Engineer: The target is a glutathione S-transferase family protein from Alphaproteobacteria: MTEKSPALVLFTGPTSPFARMAQVVGTELGIAFESRTIDVYSAEFLDEFNPLRQIPTLVIDGKTAIFDSRTIFAYFDAISGKSSFSPGDDFAQMSRISLFLGLTEACLHYRMSIILPENERSEANIEKLRVRMNRSLDFLEAHAQETTEGNFRLEQIVAACTLEYIDYRYSHEWRLRCPRLDTWVKTFSQRPSMMESRPSE

The starting binder is this nanobody: QVQLVESGGGLVQAGGSLRLSCGASGTDSPPHNMGWYRQASGKQRELVASITIYGNIKYADSVKGRFTISRDNAKNTVYLQMNSLKPEDTAVYYCKALGTYNGFVSWYWGQGTQVTVSS

Here is the predicted structure of the unmutated complex.
């Protein structure tokens, strides 16, 4: 009989928004993979695969690693063989994906700042991050139809995971600022892939 | 040292058939995607057919119903059965695979095999 397909292991964490995006993409594209939750801060084994020791990291047959999340999205798209989420040369969609990913990063940095002891925090940096997140949300809401309309695609997964991460680590108040995105994400989040990957501690 | 080696090309009369084979060697894992592209003289290389390890298949519109792609995962080999060949199918046919080697994933190409369909 034939040798079985390469084993895919996606290393993930319970609260990582980027790992969640990779999980959702892989699930929606019908990719066979194992999700393995780790504590990235203590996962020394990961260093031989990803020298940044970051999640998500996708490992093929215990040998070949693919990272970061954008590369994993592209790999999953390539091996699925389906009409893809990937924007190709749609530079406008590429820019919106970059903005959602950057917003997610800002939210992560905001979270990392506010959990520090008070004497180790930079109020100026926290405010800078808060302004960046709100400005980015306002921009995305002003162009909400670009995200919420059209075919199911990568941008929408990234957007939904970003918006729910903001709920999780920043504030629910974005929903009042962004009523069009709010309405859309409430429906999008009902997808099984989104429900089963929701962050928790 | 990933190598993709095509075989089965040649000269055939219109209406005839050829079967191309492409074996992949030197990969750390079986290639996920394998496929065939072709390049006619003076034209851009174009997709003919591709197949994923999950069995998802794509064909160019110009070959649908005439060409069939298949793969043998045990041999890391992809096949292209070309029936009802037309002079327009004359081209160099290239194998392409998404392979793993030495810690990295990349697209690899074969050197190509000539298919010539005489009228």
């Amino acid at each position: 009989m034939t040798e079985k397909s390469p084993a895919l292991v996606l290393f993930t964490g319970p609260t990582s928004p980027f790992a969640r995006m990779a999980q959702v993409v892989g699930t929606e594209l019908g990719i066979a993979f194992e999700s393995r939750t780790i504590d990235v801060y203590s996962a020394e084994f990961l260093d031989e695969f990803n020298p940044l020791r970051q999640i998500p990291t996708l490992v093929i047959d215990g040998k070949t690693a693919i990272f970061d999340s954008r590369t994993i999205f592209a790999y999953f798209d390539a091996i699925s063989g389906k009409s893809s989420f990937s924007p190709g040369d749609d530079f406008a969609q590429m820019s919106r994906i970059s903005l959602f990913l950057g917003l997610t990063e800002a939210c992560l940095h905001y979270r990392m700042s506010i959990i520090l002891p008070e004497n180790e925090r930079s109020e100026a940096n926290i405010e800078k991050l808060r302004v960046r997140m709100n400005r980015s949300l306002d921009f995305l809401e002003a162009h909400a139809q670009e995200t919420t309309e059209g075919n199911f695609r990568l941008e929408q997964i990234v957007a939904a995971c970003t918006l729910e991460y903001i709920d999780y680590r920043y504030s629910h108040e974005w929903r009042l600022r962004c009523p069009r995105l709010d309405t859309w994400v409430k429906t999008f989040s009902q997808r099984p892939s989104m429900m089963e990957s929701r962050p928790s501690e | 040292q990933v190598q993709l080696v095509e075989s089965g090309g040649g000269l055939v009369q219109a209406g005839g058939s050829l079967r191309l084979s492409c074996g992949a060697s030197g990969t750390d894992s079986p290639p996920h995607n394998m496929g065939w592209y072709r390049q006619a003289s003076g034209k851009q290389r174009e997709l003919v057919a591709s197949i994923t390890i999950y069995g998802n298949i794509k064909y160019a519109d110009s070959v649908k119903g005439r060409f069939t792609i298949s793969r043998d995962n045990a041999k890391n080999t992809v096949y292209l059965q070309m029936n009802s060949l037309k002079p327009e199918d004359t081209a160099v046919y290239y194998c392409k695979a998404l392979g793993t080697y030495n810690g990295f994933v990349s697209w690899y190409w074969g050197q190509g095999t000539q298919v010539t369909v005489s009228s």

How does it sit on the target?

Analyst: All structures here are modelled, and the effects on binding are computed from them rather than measured. Numbering is sequential along each chain, not by an antibody scheme.

All three binding loops meet a target helix bearing Tyr75, Ala78 and Ile79. In CDR1, binder His32 hydrogen-bonds to target Tyr75, and binder Asn33 to the backbone of target Ala78. In CDR2, binder Thr52 and Tyr54 rest against target Ile79. In CDR3, binder Leu98 and Val105 meet target Tyr75, while binder Thr100 reaches target Thr64 on a strand.

Engineer: With that as the reference, is Val105Leu an upgrade?

Analyst: Yes, a predicted upgrade, and it becomes the reference. Like valine, leucine lies against target Ile66 and Tyr75, and its extra carbon may fill that hydrophobic patch better. CDR1 also adjusts: binder His32 trades target Ile79 for Ile60, and binder Ser29 and Pro30 leave target Pro6.

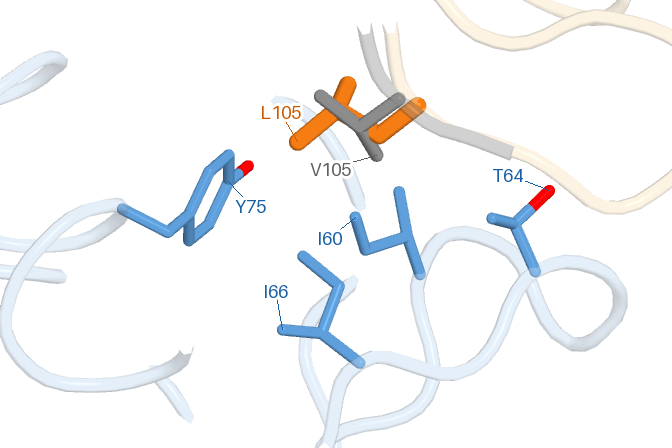
Val105Leu is shown with the old side chain gray, the new one orange, and target Ile60, Thr64, Ile66 and Tyr75 blue. In every panel, a dashed line is a polar contact in that particular model; only those that persist from model to model count as bonds in the text.

Engineer: Were the binder to carry Tyr54Leu + Thr100Val, how would it fare?

Analyst: Likely worse than the reference. In the reference, binder Tyr54 spans target Ile31 and Ile79 and hydrogen-bonds to the backbone of target Ala32. Leucine, shorter and without a hydroxyl, keeps only Ile79. Binder Val100 just grazes target Thr64, so either change could be responsible.

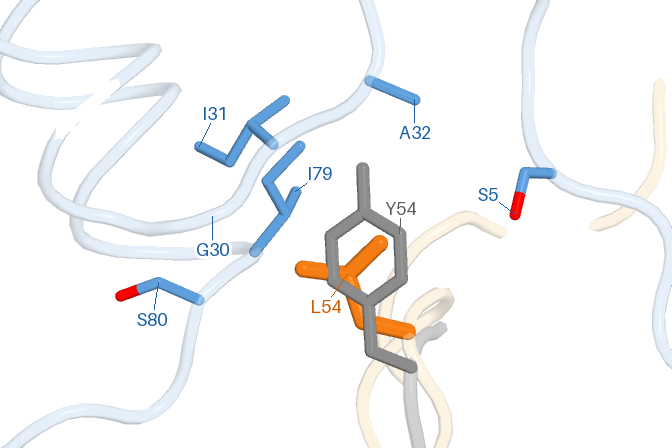
Tyr54Leu is shown beside target Ile31, Ala32 and Ile79.

Engineer: What verdict would you give Tyr54Leu + Asn102Arg?

Analyst: Unfavourable; predicted binding goes down. Binder Leu54 again gives up target Ile31 and Ala32, while binder position 102 has no lasting contact as either residue. That points toward the missing tyrosine, though an effect of the added charge cannot be excluded.

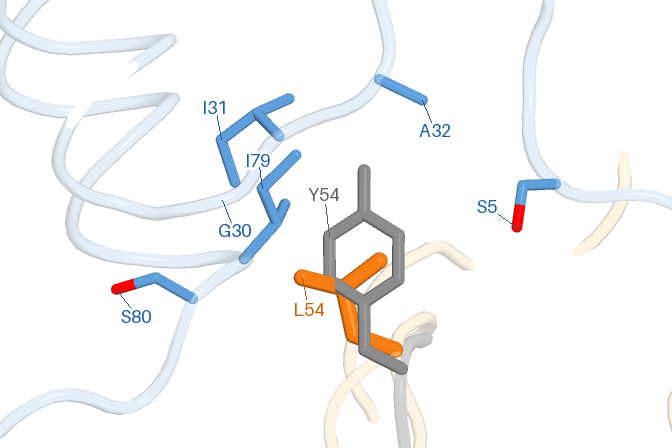
Tyr54Leu appears with target Ser5, Ile31, Ala32 and Ile79.

Engineer: Describe how the Gly103Asn + Phe104Ile design binds.

Analyst: It is predicted to bind more tightly than the reference, and both changes carry forward. Binder Gly103 only brushes target Thr64, whereas asparagine has a side chain and settles against target Lys63. Binder position 104 skims Thr64 before and after. The new contact may explain the gain, but neither change is seen alone.

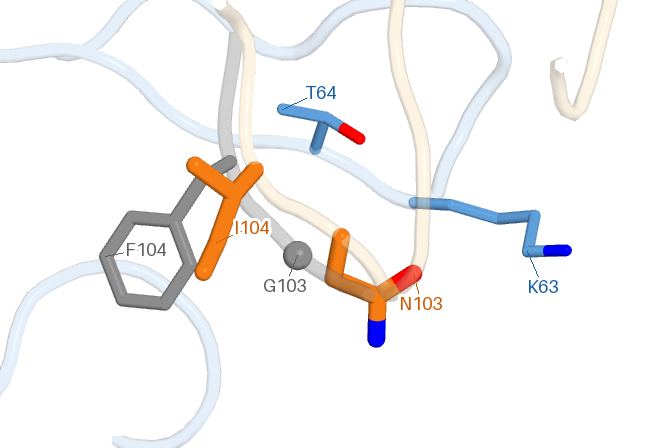
Gly103Asn + Phe104Ile is shown near target Lys63 and Thr64.

Engineer: Is Thr100His + Leu105Tyr an upgrade?

Analyst: No, a large predicted downgrade. In the reference, binder Thr100 sits on target Thr64, and binder Leu105 nestles among target Ile60, Ile66 and Tyr75. Bulky, partly polar rings may crowd this surface, but the design cannot be placed reliably, so its contacts are unknown.

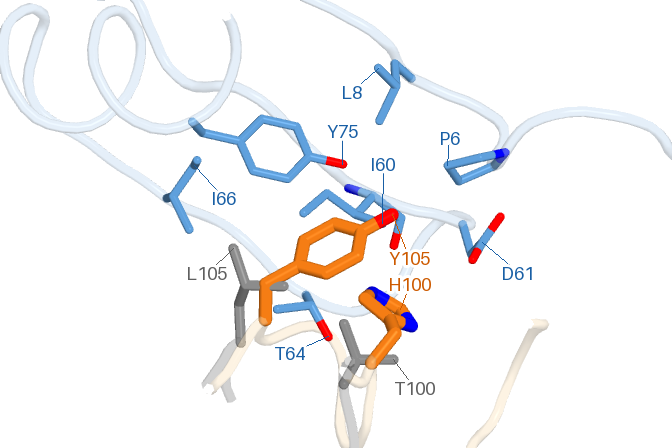
Thr100His + Leu105Tyr is laid onto the reference pose near target Ile60, Thr64, Ile66 and Tyr75.

Engineer: How would the binder fare with Thr52Asn?

Analyst: Likely worse than the reference. Asparagine keeps threonine's contact with target Ile79 and adds hydrogen bonds to the backbone of target Ile79 and Ser80. However, binder Tyr54 loses target Ile31 and Ala32, and binder Asn56 loses its bond to target Ser80. The new bonds apparently fail to repay the disturbance to these neighbours.

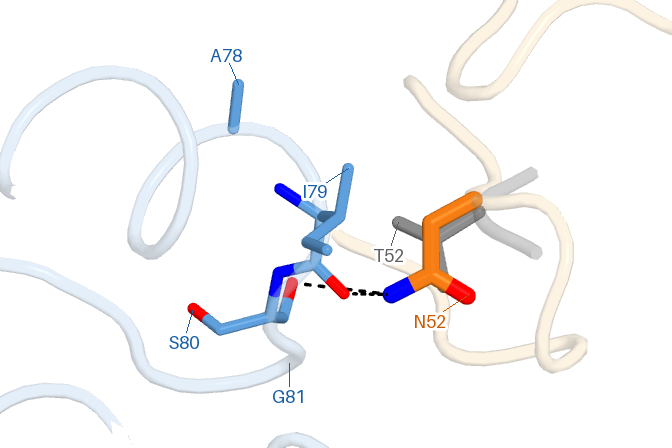
Thr52Asn is shown with target Ala78, Ile79, Ser80 and Gly81.

Engineer: What is your verdict on Ile53Gln + Asn103Gln?

Analyst: Unfavourable; computed binding falls. Binder position 53 still meets target Pro6, and binder position 103 still meets target Lys63, so the contacts do not explain it. Polar glutamine may simply suit the nonpolar proline ring less well than isoleucine does.

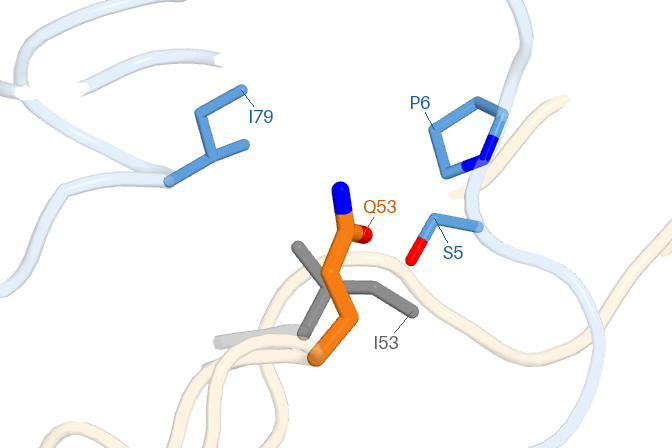
Ile53Gln is shown beside target Ser5, Pro6 and Ile79.

Engineer: Describe how His32Phe + Tyr54Leu compares with the reference.

Analyst: It is expected to bind more weakly. Binder Phe32 keeps histidine's packing against target Pro6, Ile60 and Tyr75 and adds Ile79, but its ring has no nitrogen to hydrogen-bond with Tyr75. Binder Leu54 once more loses target Ile31 and Ala32. Since Tyr54Leu appears in other weaker designs, the cost of phenylalanine itself is uncertain.

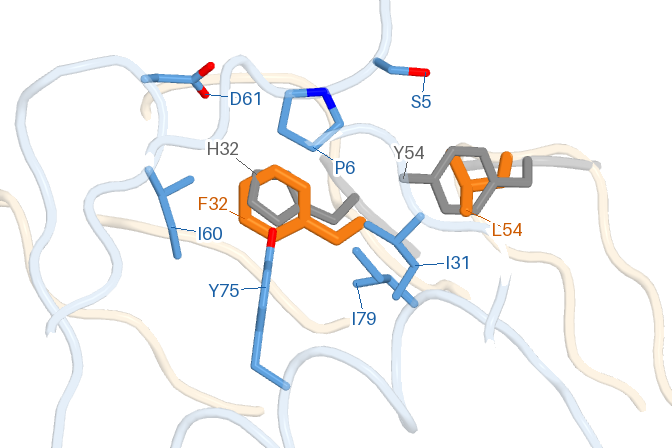
His32Phe + Tyr54Leu is shown among target Pro6, Ile31, Ile60, Tyr75 and Ile79.

Engineer: Is Asp28His + Leu98His an upgrade?

Analyst: No, the prediction is a steep downgrade, with no dependable placement on the target. In the reference, binder Asp28 has no stable target partner, while binder Leu98 leans on target Tyr75. Putting a more polar ring at that hydrophobic contact seems the likelier cause, though the pair cannot be separated.

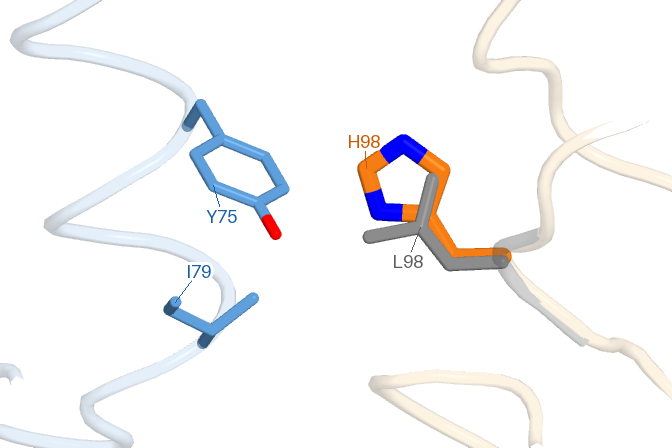
Leu98His is laid onto the reference pose beside target Tyr75 and Ile79.

Engineer: Were the binder to carry Asn56Phe + Asn103Ala, how would it do?

Analyst: Likely better than the reference, which it now replaces. Binder Asn56 hydrogen-bonds to the backbone of target Ser80; phenylalanine instead lies against target Ser80 and Gly81, where the small residues plausibly leave room for a flat ring. Binder Ala103 keeps the contact with target Lys63 and bonds through its own backbone to target Thr64, so the asparagine amide looks dispensable.

Binder Lys58 also gains a bond to the backbone of target Lys82, although binder Tyr54 loses its bond to target Ala32 and binder Leu105 leaves target Ile60. The credit belongs to the pair.

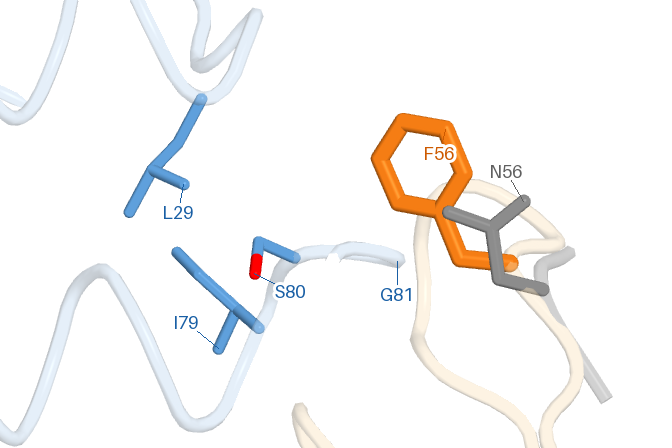
Asn56Phe is shown with target Leu29, Ile79, Ser80 and Gly81.

Engineer: What verdict would you give Thr100Val alone?

Analyst: Neutral; predicted binding is about flat, and the reference keeps threonine. Valine is similar in size but touches target Thr64 more lightly, so the threonine hydroxyl seems to matter little. This suggests that Tyr54Leu is the costly half of their earlier pairing, albeit on a different reference.

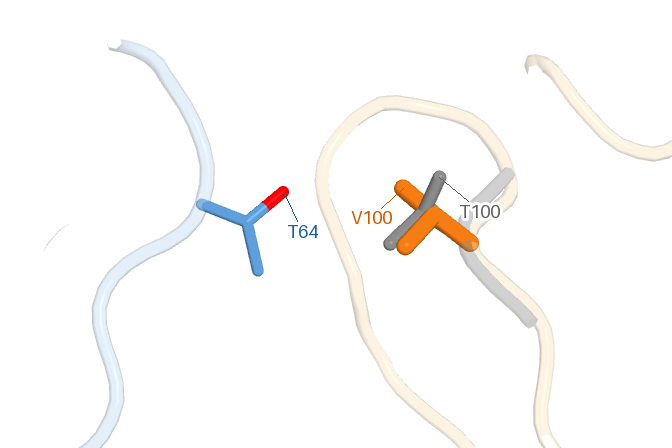
Thr100Val is shown next to target Thr64.

Engineer: Describe how the Thr52Leu + Tyr54Asn design binds.

Analyst: It is predicted to bind far more weakly than the reference. Binder Leu52 retains target Ile79 and adds Ser80, which binder Phe56 loses. Where binder Tyr54 covers target Ser5, Ile31 and Ile79, asparagine scarcely reaches Ser5, and binder Ile53 comes off target Pro6. Adding bulk at one position while removing the ring at the other probably unsettles much of CDR2.

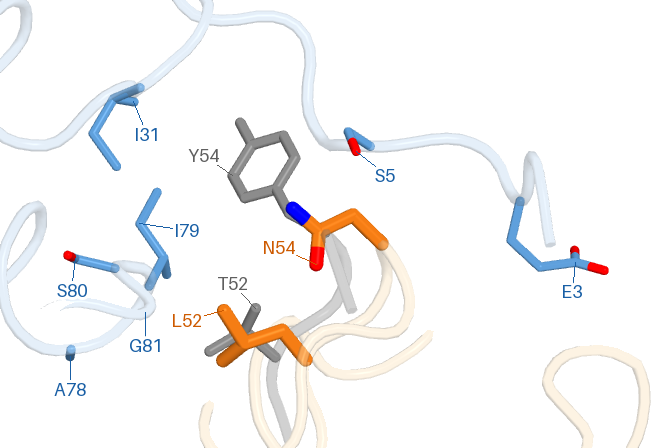
Thr52Leu + Tyr54Asn is shown with target Ser5, Ile31, Ile79 and Ser80.

Engineer: Is Ile53Met + Tyr54Val an upgrade?

Analyst: No, a predicted downgrade. Binder Ile53 contacts target Lys4 and Pro6, while the longer methionine reaches target Pro6, Leu8 and Ile79. Binder Val54 exchanges all of tyrosine's partners for target Ser80. The nanobody shifts, and its Lys58 lets go of target Gly81 and Lys82. These losses seem to outweigh whatever methionine adds.

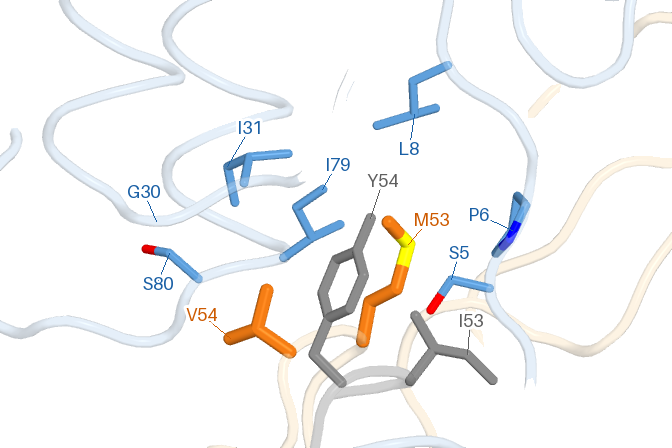
Ile53Met + Tyr54Val is shown among target Pro6, Leu8, Ile31, Ile79 and Ser80.

Engineer: How would the binder fare carrying Thr52Ile?

Analyst: Likely far worse than the reference. Binder Thr52 rests on target Ile79, which might seem a natural partner for isoleucine, yet no trustworthy bound arrangement emerges. Asparagine and leucine are also larger than threonine and also appear in poorer designs, so space here may be tight. The lost hydroxyl could matter too.

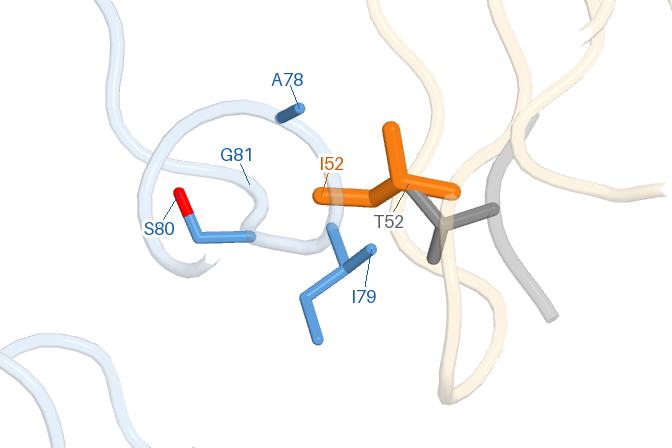
Thr52Ile is laid onto the reference pose near target Ala78, Ile79, Ser80 and Gly81.

Engineer: What is your verdict on His32Trp + Tyr54Ile?

Analyst: Strongly unfavourable; predicted binding drops sharply. In the reference, binder His32 fits against target Pro6 and Tyr75 and hydrogen-bonds to the latter, while binder Tyr54 bridges target Ser5, Ile31 and Ile79. Tryptophan may be too large and isoleucine too short, but the modelled placement is too uncertain to show it.

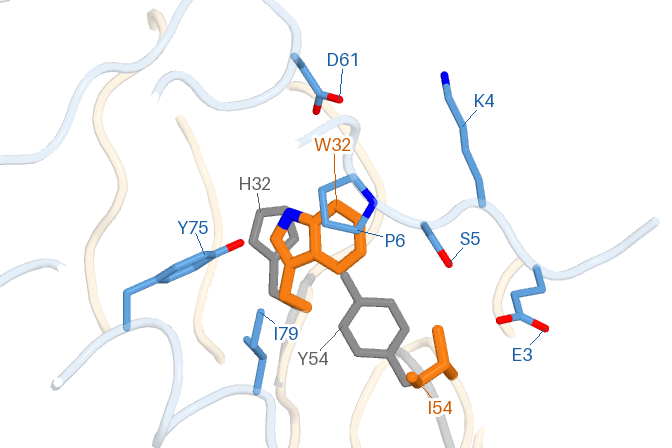
His32Trp + Tyr54Ile is laid onto the reference pose near target Ser5, Pro6, Tyr75 and Ile79.

Engineer: Which design comes out best overall?

Analyst: The one carrying Asn56Phe + Gly103Ala + Phe104Ile + Val105Leu relative to the start. It is predicted to bind far better than the starting design, with a confidently modelled interface. Its sequence is: QVQLVESGGGLVQAGGSLRLSCGASGTDSPPHNMGWYRQASGKQRELVASITIYGFIKYADSVKGRFTISRDNAKNTVYLQMNSLKPEDTAVYYCKALGTYNAILSWYWGQGTQVTVSS

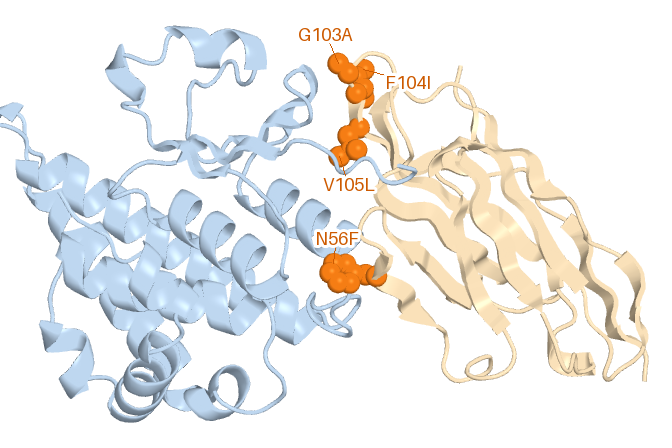
The whole final complex shows the target pale blue, the binder pale orange and the side chains that differ from the start as orange spheres.

Engineer: So what does this target want from a binder?

Analyst: The predictions favour close hydrophobic packing around target Tyr75 and Ile79, edged by hydrogen bonds. Around Tyr75, that means leucines at binder positions 98 and 105 and a hydrogen-bonding histidine at 32. Around Ile79, it means a small threonine at binder position 52 and a long aromatic tyrosine at 54, with nonpolar Ile53 covering target Pro6. Every design lacking that tyrosine fares worse, though each carries a second change.

Further out, they favour binder Phe56 on target Ser80 and Gly81 together with a small Ala103 by target Lys63 and Thr64, while binder Asn33 and Lys58 bond to the target's backbone. Binder position 100 accepts threonine or valine.

The predictions argue against enlarging binder position 52 or shortening 54 and, less certainly, against larger or more polar rings at 32, 98, 100 and 105. They also caution against adding a contact that costs neighbouring residues their hold on the target.